Client: My target is an isochorismatase from Actinomycetes, possibly just one domain of it: MLDRTTILADTARILEVEPDELDPTVNLVDQGLDSVRLMALVEQWRSAGADIDFVSLASEPDLEQWCALLGGQ

The starting binder is a nanobody: QVQLVESGGGLVQAGGSLRLACIASGRTSGIETMAWFRQAPGKEREFVAAINWRGDSTYYGESVKGRFTISRDNAKNTVYLQMNRLKPEDTAVYFCAAILLITGPDGRRKFVEFWGQGTQVTVSS

Structure prediction before any mutation:
């Protein structure tokens, strides 16, 4: 459903940075993610049809894990 | 570890108001965010609102923005959801959630959530 480019763009937007400012090797909490912002992303992606929940993304808050979960439905 | 009890649900006519409360107990010192979710029959659980437990940040789902207000009273370990101009589509079981930031056994930071049992809100037309 969601590809890597979309995941990066949405994450960058909620963190108020440009996509090239995200470091995919660094935990998203260390890049400014908090649980309010994560909830916003989960809601947005579920509205777009992703079959995920907060727990799935919250347990591993990093871009590579998220791409695997959201792309591999 | 964290126990959550919701209250304030009930039956109300469209256009009316309700105020939900959620009281947290147990190991509440680690709470980062309190949130409300809702689930209507046959639908997926939907995010409603969230508030930072120590800061001023709030976020609202698009369908409730402008009508619902989340607030907190840390002295009572309580979060509130003021629901105004209620519509029949707001009918759902409303769940309180507490979100903690922890360091897992692998040394990586992650979020853990605890959920209440829910309170029913029914909005008649």
């Amino acid at each position: 459903m969601l590809d890597r480019t979309t995941i990066l763009a949405d994450t960058a937007r909620i963190l108020e940075v440009e996509p090239d400012e995200l470091d995919p090797t660094v935990n998203l909490v260390d890049q400014g993610l908090d649980s309010v912002r994560l909830m916003a992303l989960v809601e947005q992606w579920r509205s777009a049809g992703a079959d995920i929940d907060f727990v799935s993304l919250a347990s591993e808050p990093d871009l590579e894990q998220w791409c695997a979960l959201l792309g591999g439905q | 570890q964290v126990q959550l009890v919701e209250s304030g649900g009930g039956l109300v006519q469209a256009g009316g108001s309700l105020r939900l409360a959620c009281i947290a107990s147990g190991r509440t010192s680690g709470i980062e965010t309190m949130a409300w979710f809702r689930q209507a029959p046959g639908k997926e659980r939907e995010f409603v609102a969230a508030i930072n437990w120590r800061g001023d940040s709030t976020y609202y789902g698009e369908s409730v923005k402008g009508r619902f207000t989340i607030s907190r009273d840390n002295a009572k370990n309580t979060v509130y959801l003021q629901m105004n101009r209620l519509k029949p589509e707001d009918t759902a079981v409303y769940f309180c959630a507490a979100i903690l930031l922890i360091t897992g056994p692998d040394g990586r930071r992650k979020f853990v959530e605890f959920w209440g049992q829910g309170t029913q809100v029914t909005v008649s037309s």

Where does it sit?

Consultant: On a patch of helices and loops. The target's S35 offers hydrogen bonds, its V29, V36, M39 and F54 provide greasy surface, and its D30 and D62 carry negative charge. All three CDRs and some framework take part. Numbering runs sequentially along each chain, not by an antibody scheme. Every structure and outcome here is computed, not measured.

Client: Is A50P an upgrade?

Consultant: No, it's predicted to be more of a sidegrade. In CDR2, alanine rests against the target's M39. Proline keeps that contact and reaches the target's V36 too, without evident benefit. The starting sequence remains the working design.

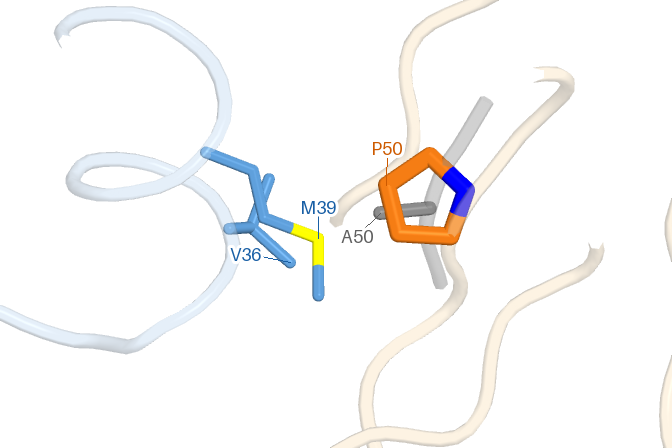
A50P beside the target's V36 and M39, with the old side chain gray, the new one orange and target residues blue. Dashes in these pictures mark polar contacts in a single prediction; the text goes by what most predictions agree on, which may be fewer bonds.

Client: Does E32R with R109K weaken binding?

Consultant: Yes, it's predicted to. E32 in CDR1 hydrogen-bonds to the target's S35, while R109 in CDR3 forms a salt bridge with the target's D30. The mutant has no reliable modeled placement. Reversing the charge at 32 is more drastic than exchanging two positive residues, but that's only a suspicion. Neither mutation stays.

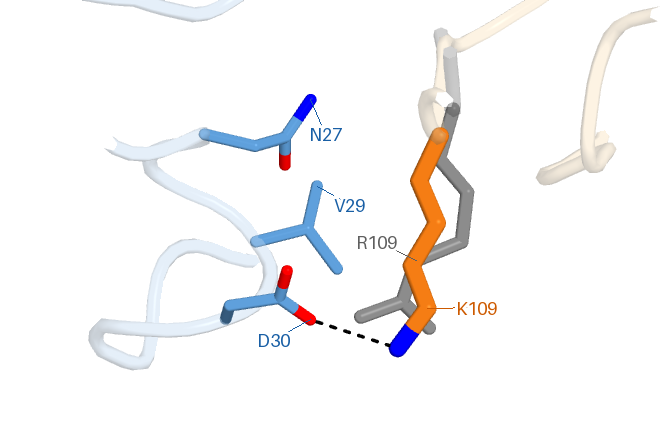
R109K with the target's N27, V29 and D30.

Client: Would R109S hurt how this binder sticks to the target?

Consultant: No, the prediction shows no real effect. Serine gives up the salt bridge but keeps the backbone hydrogen bond to the target's N27 and the contact with its V29. The charge therefore seems dispensable here. We keep arginine.

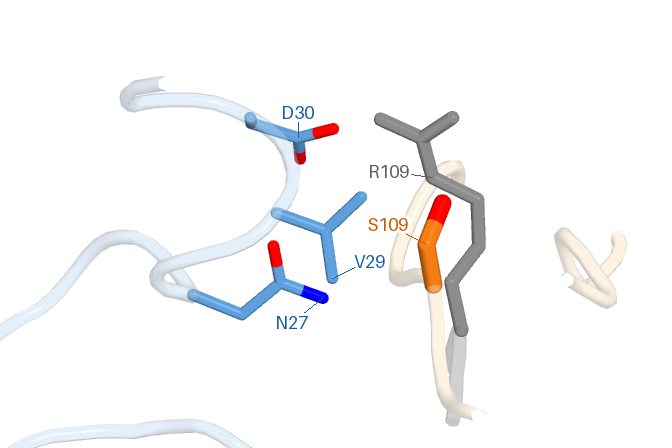
R109S with the target's N27, V29 and D30.

Client: I'm thinking about I99W. Worth it?

Consultant: Probably not; binding is predicted to fall. I99 in CDR3 nestles against the target's S35, M39 and F54. Tryptophan may be too bulky for that space, though the mutant's position is too uncertain to show a clash. Isoleucine stays.

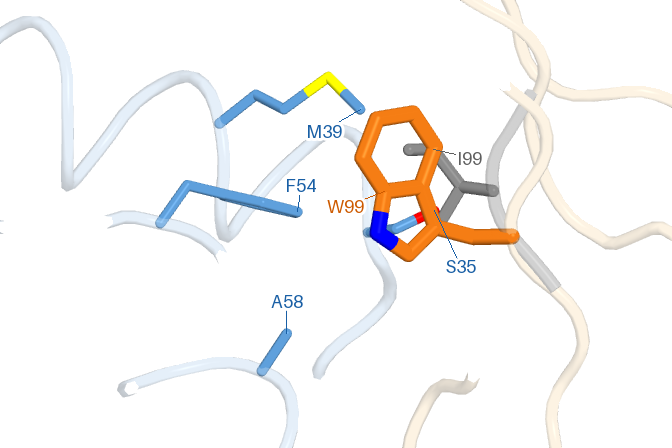
I99W among the target's S35, M39, F54 and A58.

Client: Does A35Y with L101T hurt binding?

Consultant: Yes, it's expected to. The binder's A35 in CDR1 touches the target's M39, and L101 in CDR3 touches the target's V29. No dependable complex emerges for the mutant. Tyrosine could crowd the methionine, or the smaller, polar threonine could cover the valine poorly. Both are dropped.

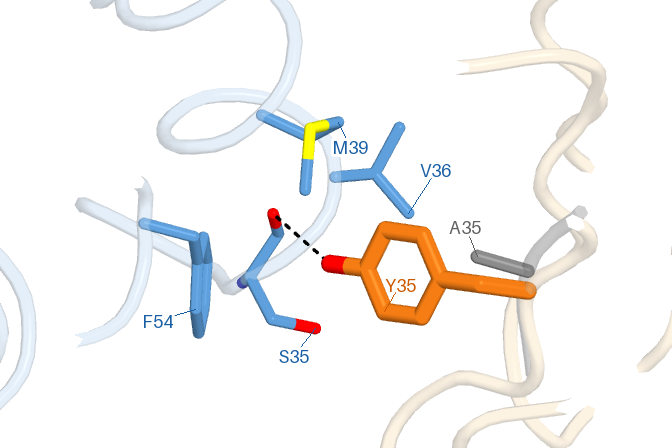
A35Y near the target's S35, V36, M39 and F54.

Client: Is E32D with Y59E an upgrade?

Consultant: No, a predicted sidegrade. Aspartate keeps the hydrogen bond to the target's S35 and adds one to that residue's backbone. In CDR2, glutamate leans on the target's A40 as the tyrosine does. The preserved contacts fit the flat result, and the working design is unchanged.

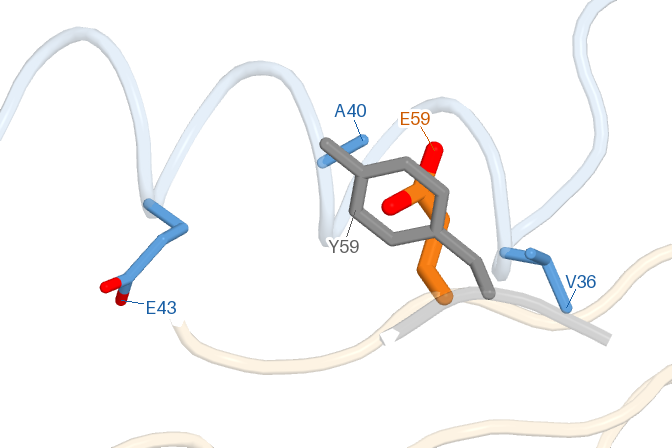
Y59E with the target's V36, A40 and E43.

Client: Does R108Y with R109K weaken binding?

Consultant: No, it's predicted to strengthen it. R108 in CDR3 forms a salt bridge with the target's D62. Tyrosine hydrogen-bonds to D62 instead and lies against the target's N27, E60 and P61, as a flat ring tipped with a hydroxyl can. K109 preserves the arginine's contacts. That suggests the tyrosine drives the gain, though it isn't isolated. Both enter the working design.

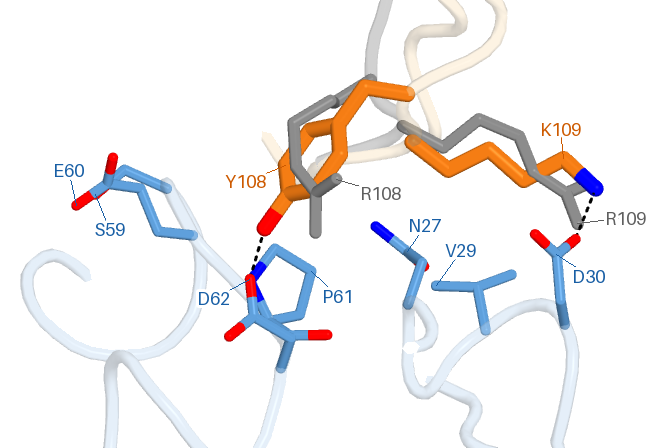
R108Y and R109K with the target's N27, V29, D30, E60, P61 and D62.

Client: Would T58G hurt how it sticks?

Consultant: No, likely no real effect on predicted binding. Neither threonine nor glycine at this CDR2 position makes a lasting contact with the target, so there's little to lose or gain. Threonine stays.

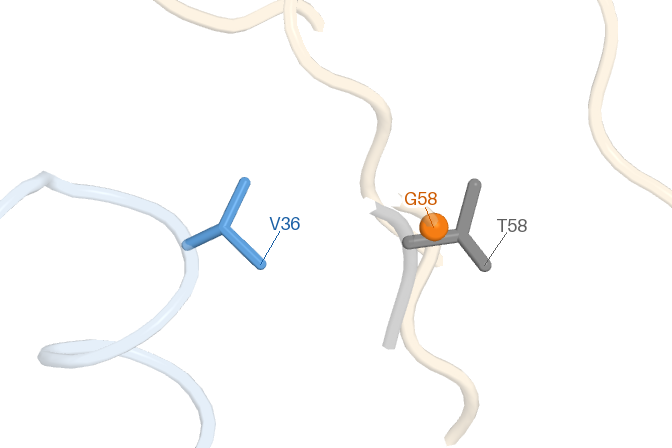
T58G with the target's V36.

Client: What about Y108I with F111L? Worth it?

Consultant: Probably not; predicted binding falls sharply. F111 in CDR3 sits among the target's V29, D34, S35, L38, F54 and A58, with a backbone hydrogen bond to A58. Leucine may underfill that pocket, and isoleucine lacks Y108's hydroxyl for the target's D62. With no trustworthy placement for the mutant, I can't divide the blame. Both rings stay.

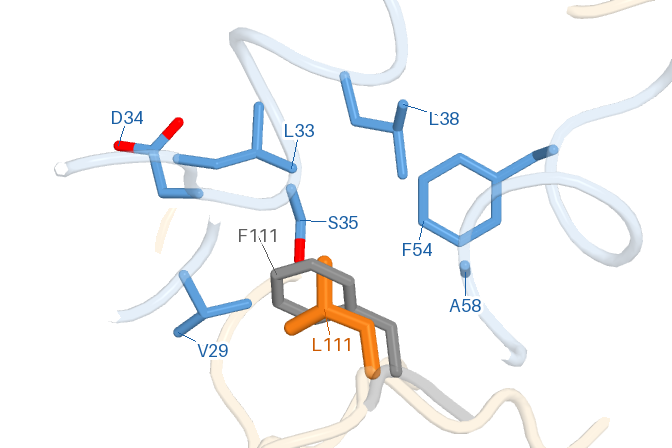
F111L among the target's V29, L33, D34, S35, L38, F54 and A58.

Client: Does A35P with L101F hurt binding?

Consultant: Yes, in the prediction it does. The new residues still touch the target's M39 and V29, respectively. Elsewhere, the binder's K110 gains contact with the target's P61, but the binder's T33 loses its hydrogen bond to the target's S35, and F111 loses the target's F54. A rigid proline or a larger ring may shift those neighbors. Neither is kept.

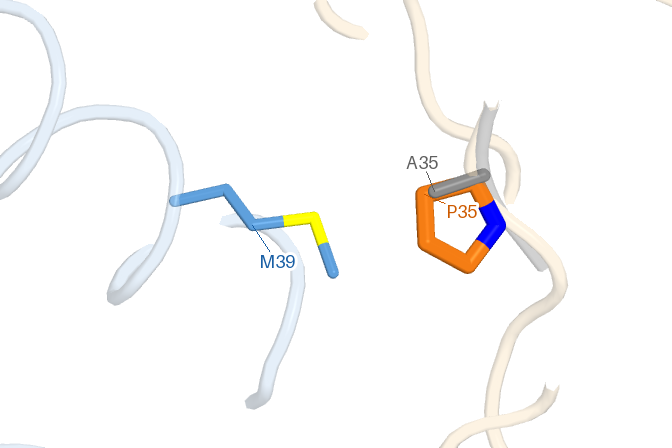
A35P against the target's M39.

Client: Is T33S an upgrade?

Consultant: Yes, a large predicted upgrade. This CDR1 threonine hydrogen-bonds to the target's S35 and touches its V36 and M39. Serine keeps only the hydrogen bond, while the binder's N52 in CDR2 now meets V36. Losing a methyl group may let the surfaces settle together better, though the contacts alone don't explain so big a gain. T33S joins the working design.

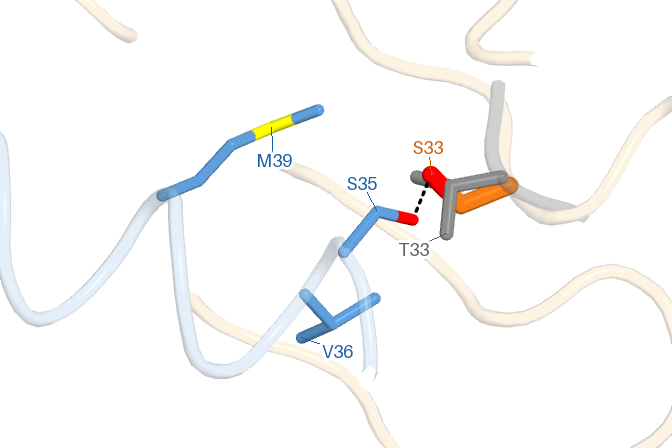
T33S with the target's S35, V36 and M39.

Client: Does I99L with Y108T weaken binding?

Consultant: Yes, it's predicted to weaken it greatly. Threonine only grazes the target's N27, giving up the tyrosine's contacts with the target's E60, P61 and D62. Leucine keeps isoleucine's partners, but the binder's F111 and E113 both lose the target's F54. Either mutation could be responsible, and both are dropped.

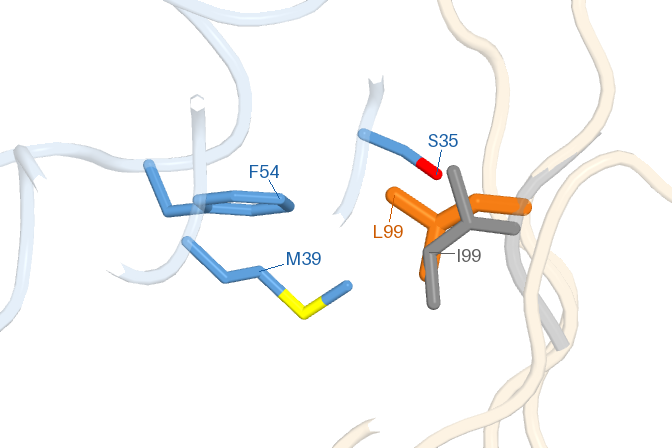
I99L with the target's S35, M39 and F54.

Client: Would I99L with K109M hurt how it sticks?

Consultant: Yes, it's predicted to hurt badly. Methionine keeps the target's N27 and V29 but loses the salt bridge to its D30. A framework salt bridge, from the binder's E44 to the target's R46, also goes, and F111 again loses the target's F54. Since R109S sheds its charge harmlessly in an earlier background, I suspect I99L, common to both of these mutants. Its different branching may disturb nearby packing. We keep neither.

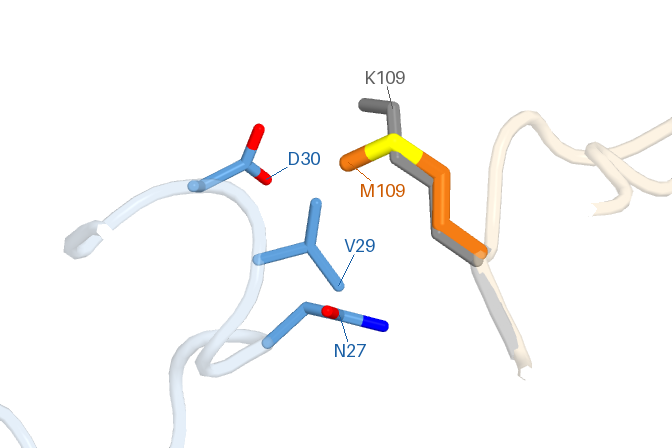
K109M with the target's N27, V29 and D30.

Client: I'm thinking about E32D with E113L. Worth it?

Consultant: Probably, yes; a gain in binding is predicted. In the working design, E32 lies close to the target's D34, a like charge. The shorter aspartate avoids that while keeping the hydrogen bonds to the target's S35. In CDR3, leucine replaces a charged side chain against the target's F54, a better match for an aromatic ring. The binder's A35 and I99 do lose the target's M39. E32D with Y59E shows no gain, so leucine may matter more, but neither is isolated. Both are carried forward.

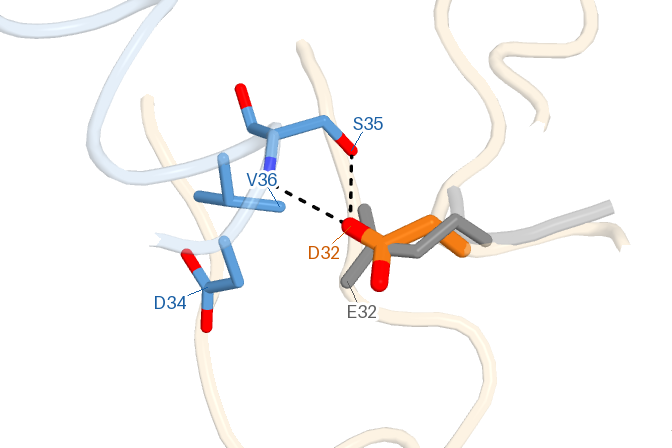
E32D with the target's D34, S35 and V36.

Client: Does L113I hurt binding?

Consultant: No, predicted binding is essentially unchanged. Isoleucine rests on the target's F54 just as leucine does, so this spot seems to accept either greasy shape. Leucine stays.

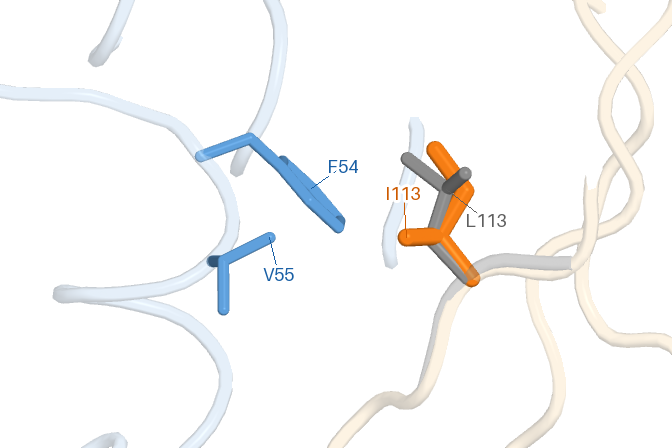
L113I beside the target's F54 and V55.

Client: Is G30N with L113I an upgrade?

Consultant: No, it's modeled as a sidegrade. The binder's position 30 in CDR1 has no stable target contact as glycine or asparagine, and isoleucine again keeps the target's F54. The working design stands.

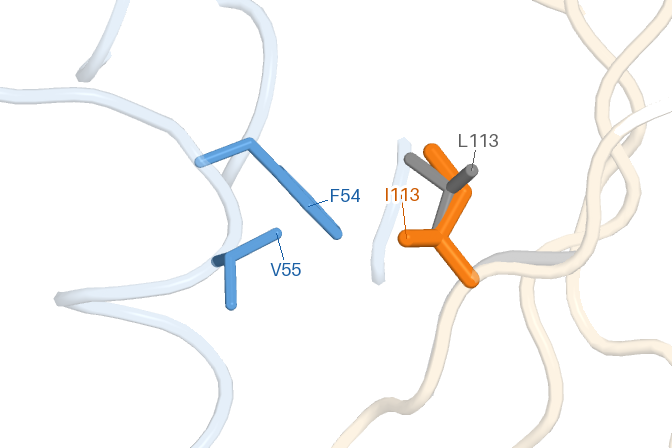
L113I, from the mutant that also carries G30N, beside the target's F54 and V55.

Client: Does S33V weaken binding?

Consultant: Yes, the predicted loss is large. Valine touches the target's S35 and V36 but has no hydroxyl to hydrogen-bond with S35. The binder's N52 also loses a hydrogen bond to the target's D34, and renewed packing on the target's M39 doesn't compensate. Since threonine also trails serine, this position appears to favor an unbranched side chain with a hydroxyl. Serine stays.

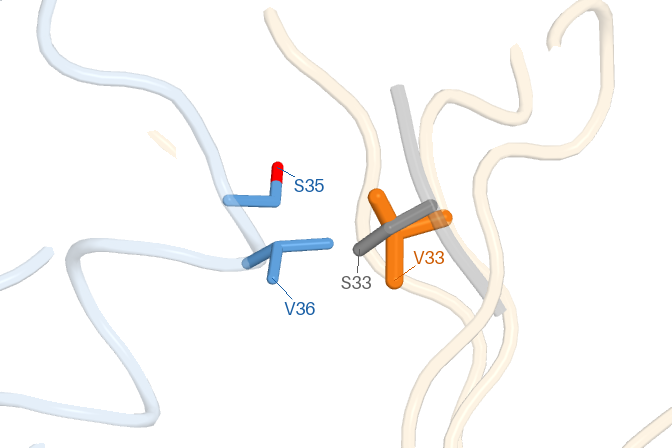
S33V with the target's S35 and V36.

Client: Which design comes out best overall?

Consultant: The one carrying E32D, T33S, R108Y, R109K and E113L. It has a confidently modeled interface and is predicted to bind far better than the start: QVQLVESGGGLVQAGGSLRLACIASGRTSGIDSMAWFRQAPGKEREFVAAINWRGDSTYYGESVKGRFTISRDNAKNTVYLQMNRLKPEDTAVYFCAAILLITGPDGYKKFVLFWGQGTQVTVSS

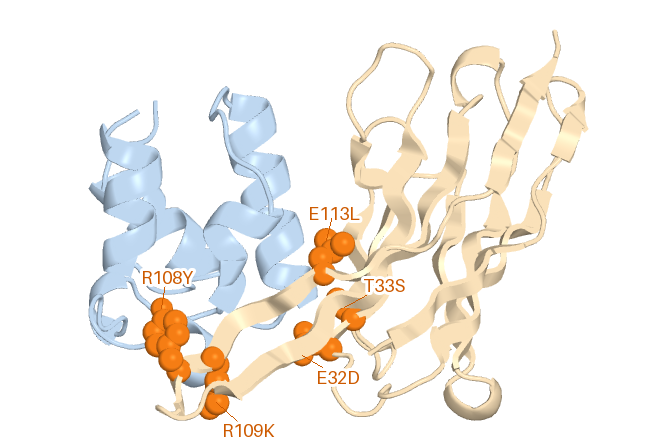
The whole final complex, with the target pale blue, the binder pale orange and side chains that differ from the start as orange spheres.

Client: So what does this target want from a binder?

Consultant: The predictions favor short polar side chains around the target's S35: aspartate at binder position 32 and, most clearly, serine at 33. In CDR3, they favor isoleucine at 99, phenylalanine at 111, and leucine or isoleucine at 113, all against the target's F54. Tyrosine at 108 suits the target's loop from E60 to D62. Position 109 bonds to the target's N27 through its backbone, and its positive charge looks optional.

They argue against valine at 33 and tryptophan at 99. With less certainty, because these mutations come in pairs, they also disfavor leucine at 99, arginine at 32, removing the rings at 108 and 111, and replacing the binder's A35 or L101.